The target was a nuclear transport factor 2 family protein from Dokdonella, with the sequence: MAFVLLSTLAACARVPDAKAIRSTIQAMAAAAEARRTGEVLDHVAADFTGNGGEFDRSALERLLRARVLAAQSLGVSIGDVEVELDGSRAIARFDVTLTDGSGRWLPDRRAVLRMTTGWRREGRGWLCYNANWAQR

The starting binder was a nanobody (VHH) of 117 residues, with the sequence: QVQLQESGGGLVQAGGSLRLSCKASGISVKKYLMTWYRQAPGKERELVALINTKSITKTVDSVKGRFTISRDNVQNTVYLEMNNLKPEDTAVYYCNADGDFDPPSYWGQGTQVTVSS

The site on the target combined a helical stretch, from Arg62 to Ala70, with neighboring strands and loops. The helix mixed arginines (Arg62, Arg65, Arg67) with aliphatic residues (Leu63, Ala66, Leu69, Ala70). The strands contributed the nonpolar Leu98, Ala111 and Leu113, the charged Asp108 and Arg109, and the segment from Trp133 to Gln135, while the loop residues included Asn51, Glu54 and Phe55.

Nothing here was measured; all structures and outcomes were computed predictions. Residues are numbered sequentially along each chain, without an antibody numbering scheme. At each step, a script chose mutations in the binder and applied them to the running best, initially the starting nanobody.

The first step combined Lys58 to Leu in CDR2 with Phe101 to Val in CDR3, and was predicted to disfavor binding. Neither the starting nanobody nor this variant could be placed reliably on the target, so no contacts explained the loss. The pair removed a positive charge and an aromatic ring, either of which might have mattered.

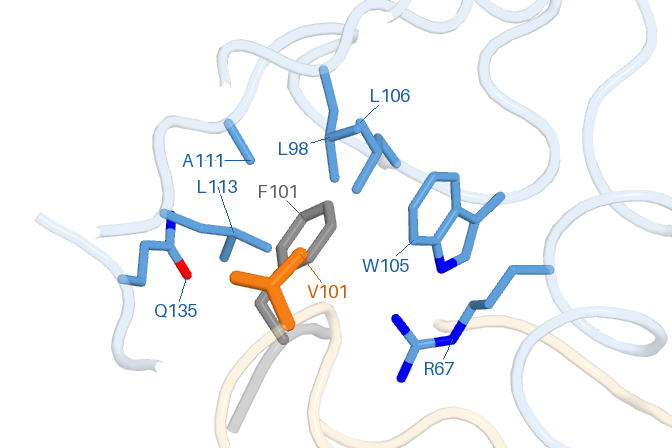
Binder Phe101 to Val, with the old side chain in gray, the new one in orange, and target residues including Arg67, Leu98 and Leu113 in blue. Throughout, dashed lines are the polar contacts of just the one model drawn; the discussion ignores those that don't recur across predictions.

In the second step, the CDR3 variant carrying Asp102 to Ala and Pro103 to Arg behaved in the model as a compromised binder. The mutations made the loop more positive and probably more flexible, but its position on the target remained unresolved.

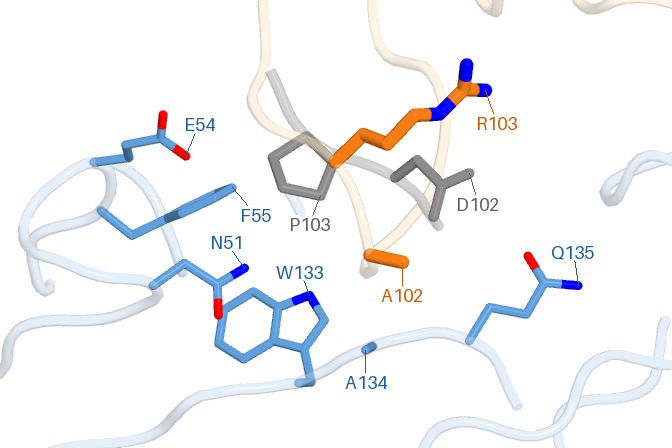
Binder Asp102 to Ala and Pro103 to Arg, with target Asn51, Glu54, Phe55 and Gln135.

The third step, Asp102 to Asn alone, left predicted affinity essentially unaltered. The variant did adopt a defined pose, in which the new amide lay against target Gln135 and hydrogen-bonded to its backbone. A neutral polar group therefore seemed acceptable here, but the mutation was not kept.

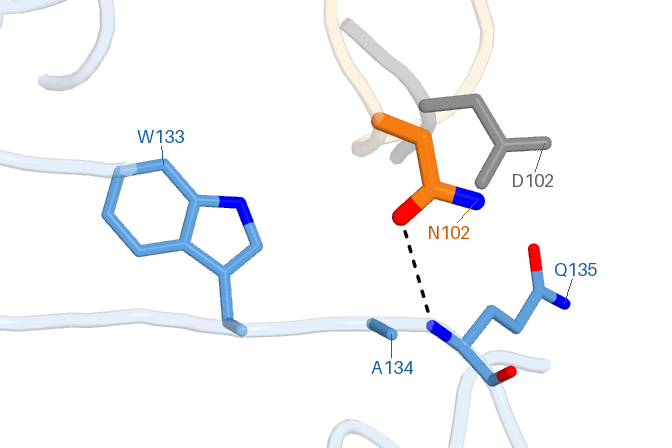
Binder Asp102 to Asn, with target Trp133, Ala134 and Gln135.

The fourth step examined Leu50 to Ile, Gly99 to Asn and Phe101 to Leu, and the computed result was a loss relative to the running best. No dependable complex emerged, and the effects of altered branching in CDR2, a lost glycine and a lost ring could not be separated.

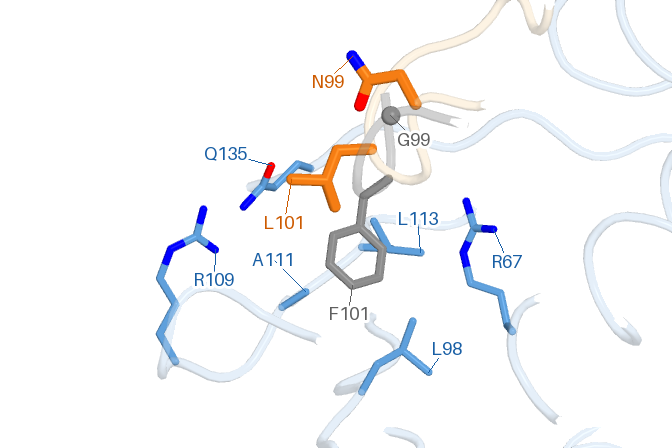
Binder Phe101 to Leu and Gly99 to Asn, with target Arg67, Leu98, Ala111 and Leu113.

For Leu33 to His, Asn52 to Val and Asp100 to Tyr, the fifth step, predicted binding was down. These mutations touched all three CDRs, and without a settled pose the decline could not be traced to any of them.

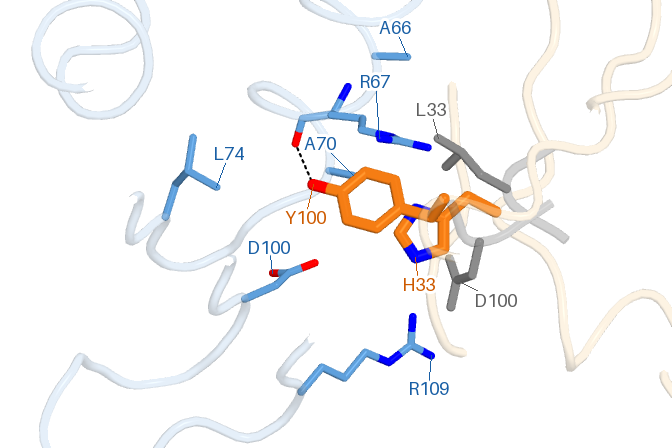
Binder Asp100 to Tyr and Leu33 to His, with target Ala66, Arg67, Ala70 and Arg109.

Applied in the sixth step, Leu50 to Ile with Phe101 to Gly was predicted to disfavor binding, again without a reliable placement. Every variant that had shrunk binder Phe101 had now lost ground. This suggested a need for a large ring, although each had carried other mutations too.

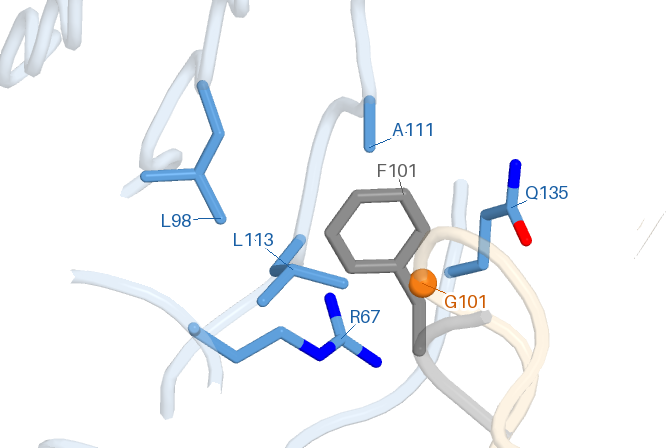
Binder Phe101 to Gly, with target Arg67, Leu98, Ala111 and Leu113.

In the seventh step, the variant with Thr53 to Asp and Asp102 to Glu was modelled as an improved binder, and it replaced the starting nanobody as the running best. The complex was now well defined, yet the new side chains hardly explained why: Asp53 made no consistent contact, and Glu102 only grazed target Gln135. The pose did show binder Phe101 resting against target Arg67, Leu98 and Leu113, in keeping with the earlier losses.

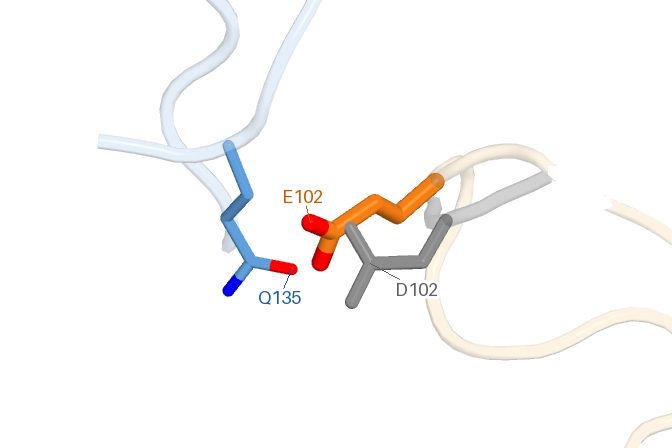
Binder Asp102 to Glu, with target Gln135.

The eighth step, Phe101 to Tyr with Glu102 to Ser, increased predicted affinity, and both mutations were carried forward. Tyrosine kept the ring's packing against target Arg67, Leu98 and Leu113 and extended it to Ala111, although this position's backbone hydrogen bond to target Trp133 was no longer seen. Serine replaced the glancing contact of glutamate with a hydrogen bond to the backbone of target Gln135. Either fuller aromatic packing or a short hydrogen-bond donor beside the strand could have produced the gain.

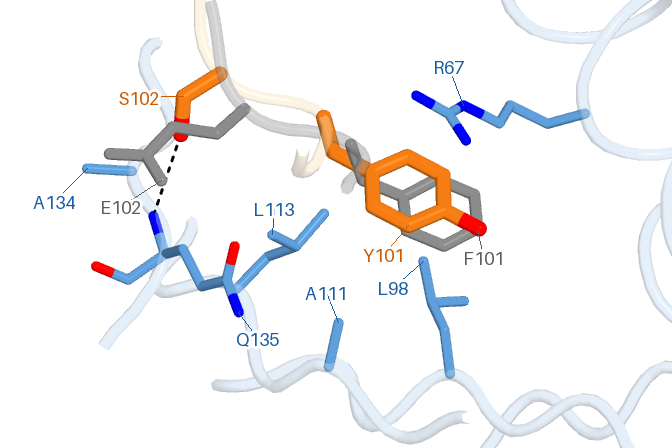
Binder Phe101 to Tyr and Glu102 to Ser, with target Arg67, Leu98, Ala111, Leu113 and Gln135.

When Lys58 to Arg and Pro103 to Arg were examined in the ninth step, the result was a predicted loss relative to the running best. Arg58 still lay against target Leu69 and added a hydrogen bond to its backbone. Arg103, however, gave up the proline's contact with target Asn51 without finding another partner, and binder Ser102 lost its bond to target Gln135. A disturbed CDR3 was thus a plausible cause.

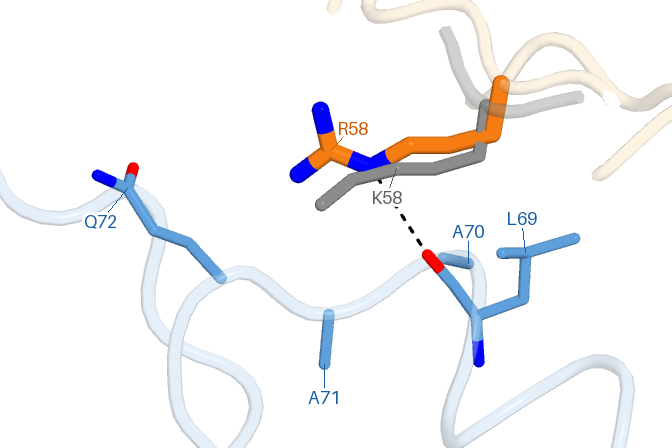
Binder Lys58 to Arg, with target Leu69, Ala70, Ala71 and Gln72.

For Asp53 to Thr with Pro103 to Arg, the tenth step, predicted binding was sharply down. In the running best, binder Asp53 had by now formed a salt bridge with target Arg109, and Pro103 leaned on target Asn51; the variant had no trustworthy pose at all. Removing the charge pair may have compounded the change in CDR3.

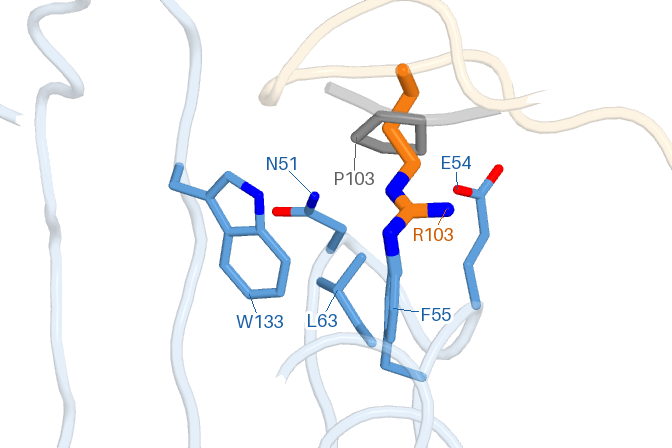
Binder Pro103 to Arg, with target Asn51, Glu54, Phe55 and Trp133.

Applied alone in the eleventh step, Leu50 to Trp strongly disfavored binding in the model. The leucine had fitted against Ala66, Leu69 and Ala70 on the target helix, and with tryptophan the binder could no longer be placed reliably. An alanine-rich helix face lets a partner approach closely, which probably left no room for an indole ring.

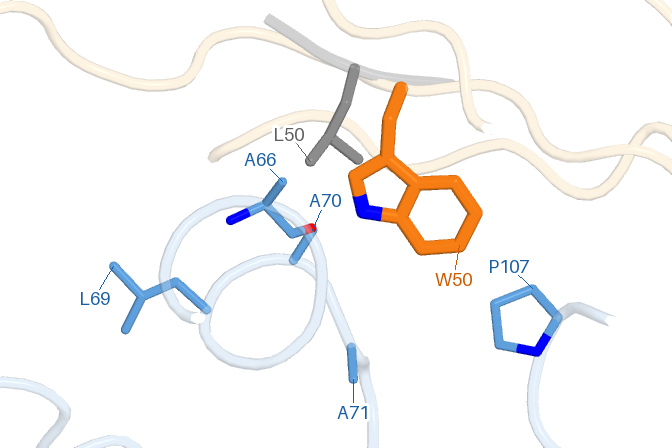
Binder Leu50 to Trp, with target Ala66, Leu69 and Ala70.

In the twelfth step, the variant carrying Thr57 to Pro, Gly99 to Ala and Pro103 to Arg behaved as an improved binder in the prediction and became the running best. The mutated residues' own contacts did not account for this. Position 57 had no stable partner before or after, Ala99 merely brushed target Arg67 where glycine had made a backbone hydrogen bond, and Arg103 traded packing on target Asn51 for a marginal contact with Phe55.

Elsewhere, binder Ser102 gained a backbone hydrogen bond to target Asn51 and binder Pro104 settled against target Glu54, while binder Leu47 lost contact with target Ala66. The benefit may have come from a reseated CDR3. Since Arg103 had also appeared in three losing variants, it could not be called favorable in itself.

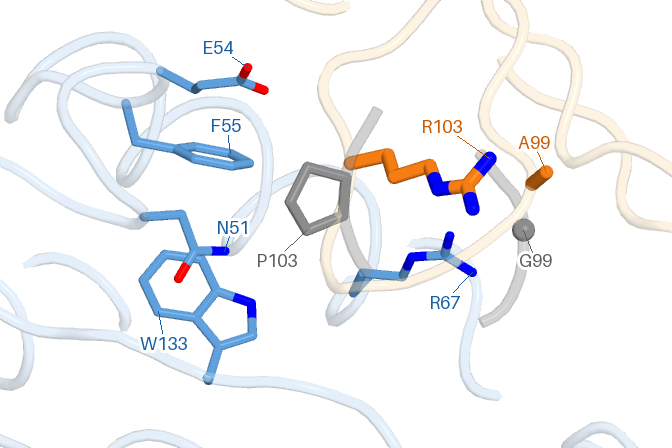
Binder Pro103 to Arg and Gly99 to Ala, with target Asn51, Glu54, Phe55 and Arg67.

The thirteenth step, Lys58 to Arg with Ser105 to Gly, did not appreciably alter predicted affinity and was not retained. Arginine preserved the packing on target Leu69 but lacked the hydrogen bonds that lysine now made to the Leu69 backbone and to Gln72. Binder position 105 had no persistent contact in either form.

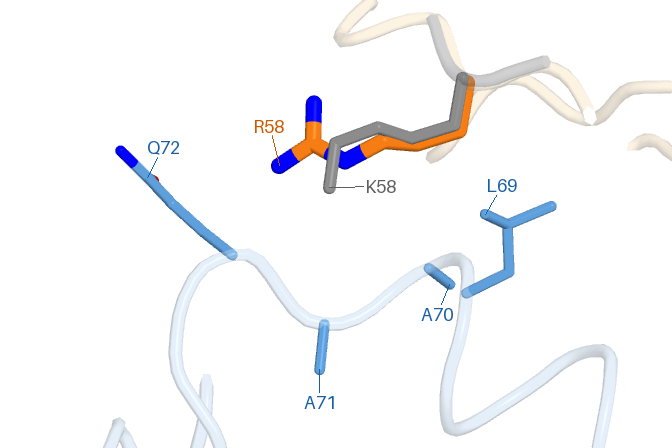
Binder Lys58 to Arg, with the target segment from Leu69 to Gln72.

The fourteenth step examined Asp53 to Thr with Pro104 to Lys, and the computed result was a loss. Asp53 had no regular partner in this running best, and threonine only skimmed target Asp108. Lys104 lay against target Glu54 as proline had, without forming a salt bridge. Binder Lys54 gained contact with target Pro107, but Tyr101 lost its packing on target Ala111, so the cost may have been indirect.

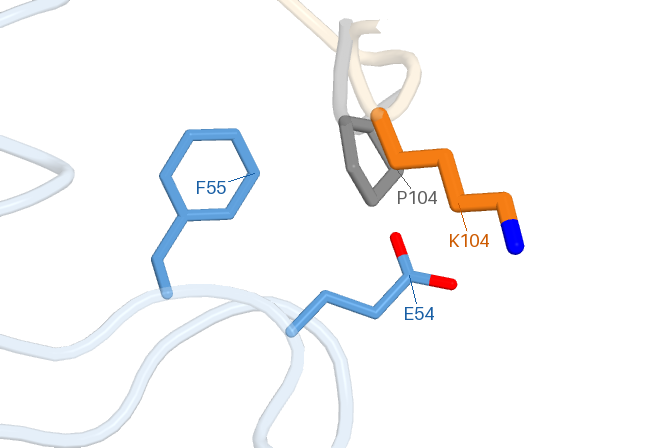
Binder Pro104 to Lys, with target Glu54 and Phe55.

For Lys58 to Arg alone, the fifteenth step, predicted binding was flat, and lysine stayed. The hydrogen bonds to target Leu69 and Gln72 again disappeared while the Leu69 packing remained, and binder Leu47 gained contact with target Arg65. Those bonds were apparently either of modest value or readily offset.

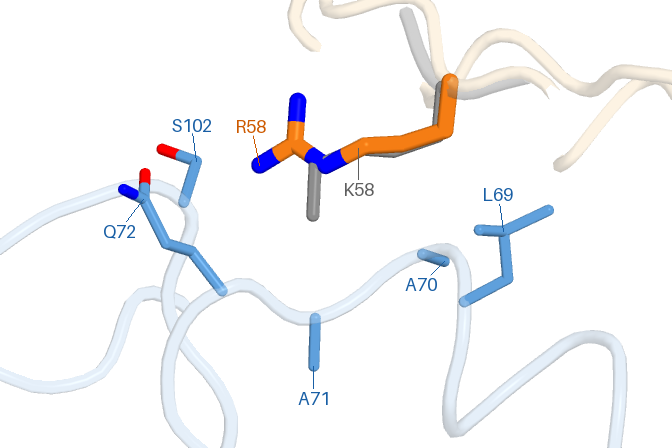
Binder Lys58 to Arg, with target Leu69, Ala70, Gln72 and Ser102.

Applied in the sixteenth step, Asp98 to Leu in CDR3 was predicted to be binding-neutral and was not kept. A salt bridge with target Arg67 gave way to packing against target Leu63 and Arg67. The negative charge thus seemed dispensable, perhaps because nonpolar contact made up for it.

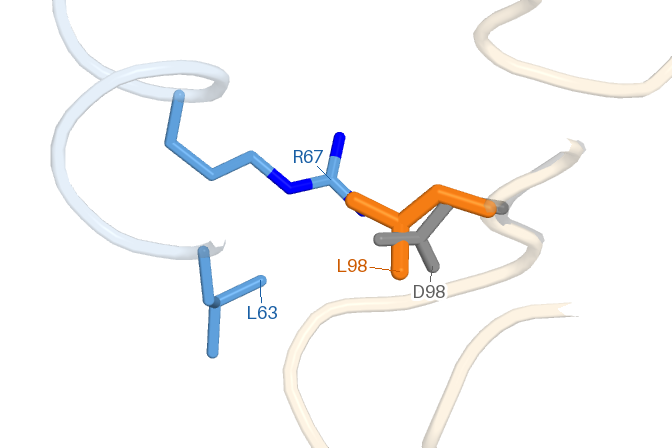
Binder Asp98 to Leu, with target Leu63 and Arg67.

In the seventeenth step, the variant with Leu33 to Tyr and Asp53 to Asn was modelled as a severely compromised binder, with no dependable pose. Leu33, in CDR1, had sat against target Arg67 and Ala70, whereas Asp53 had lacked a consistent contact. Crowding of the helix by tyrosine was a reasonable explanation, although the lost charge could also have contributed.

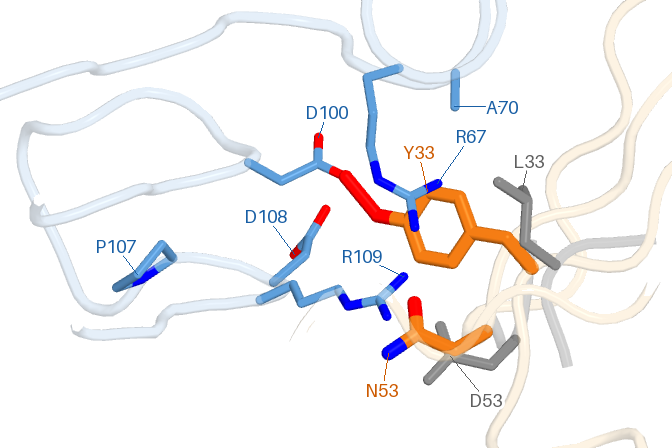
Binder Leu33 to Tyr and Asp53 to Asn, with target Arg67, Ala70, Asp108 and Arg109.

The eighteenth step, Asp98 to Asn, increased predicted affinity and was retained. In place of the salt bridge, asparagine hydrogen-bonded to target Arg67 through both side chain and backbone, and binder Tyr101 gained a backbone hydrogen bond to target Gln135. An amide is generally less costly to remove from water than a carboxylate and, unlike leucine's side chain, can still hydrogen-bond. That might explain why asparagine improved on aspartate when leucine had only matched it.

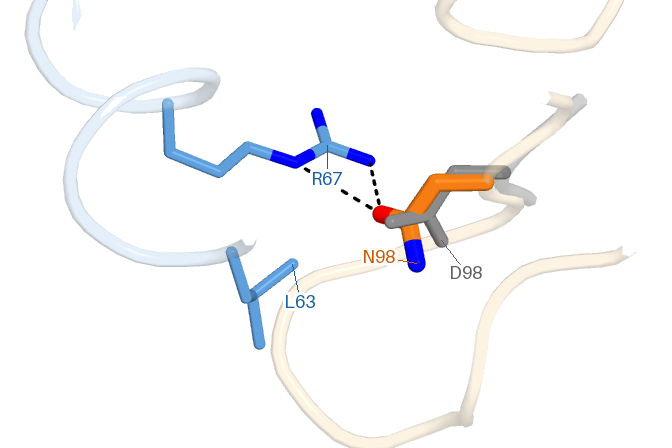
Binder Asp98 to Asn, with target Leu63 and Arg67.

This variant was the best overall, with a confidently modelled interface and far better predicted binding than the start. It carried Thr53 to Asp, Thr57 to Pro, Asp98 to Asn, Gly99 to Ala, Phe101 to Tyr, Asp102 to Ser and Pro103 to Arg, giving the sequence: QVQLQESGGGLVQAGGSLRLSCKASGISVKKYLMTWYRQAPGKERELVALINDKSIPKTVDSVKGRFTISRDNVQNTVYLEMNNLKPEDTAVYYCNANADYSRPSYWGQGTQVTVSS

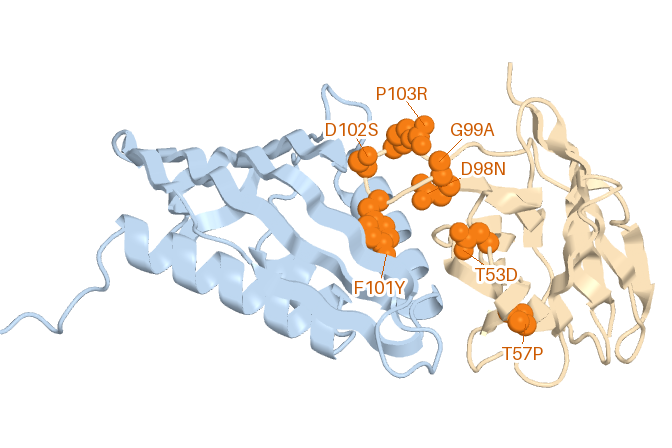
The final complex, with the target in pale blue, the binder in pale orange and the side chains that differ from the start as orange spheres.

Taken together, the predictions favored a CDR3 with an aromatic residue at position 101, lying against target Arg67, Leu98, Ala111 and Leu113 while its backbone bonded to Trp133 and Gln135. They favored a neutral amide at binder position 98 facing target Arg67, the only gain isolated to one mutation. A small polar residue appeared to suit position 102, beside target Asn51, Trp133 and Ala134, with binder Pro104 covering target Glu54 and Phe55.

Along the target helix, the favored design kept leucines at binder positions 33, 47 and 50, framework Tyr37 and Trp107 against target Arg62, and a long basic side chain at position 58 against target Leu69. Binder Asp53 and Lys54 complemented target Arg109 and Asp108, respectively, although these salt bridges were not constant across designs. The predictions argued most clearly against a bulky ring at position 50. Less certainly, because the mutations came in combination, they also argued against a ring at position 33, a smaller side chain at position 101 and removal of the acid at position 53.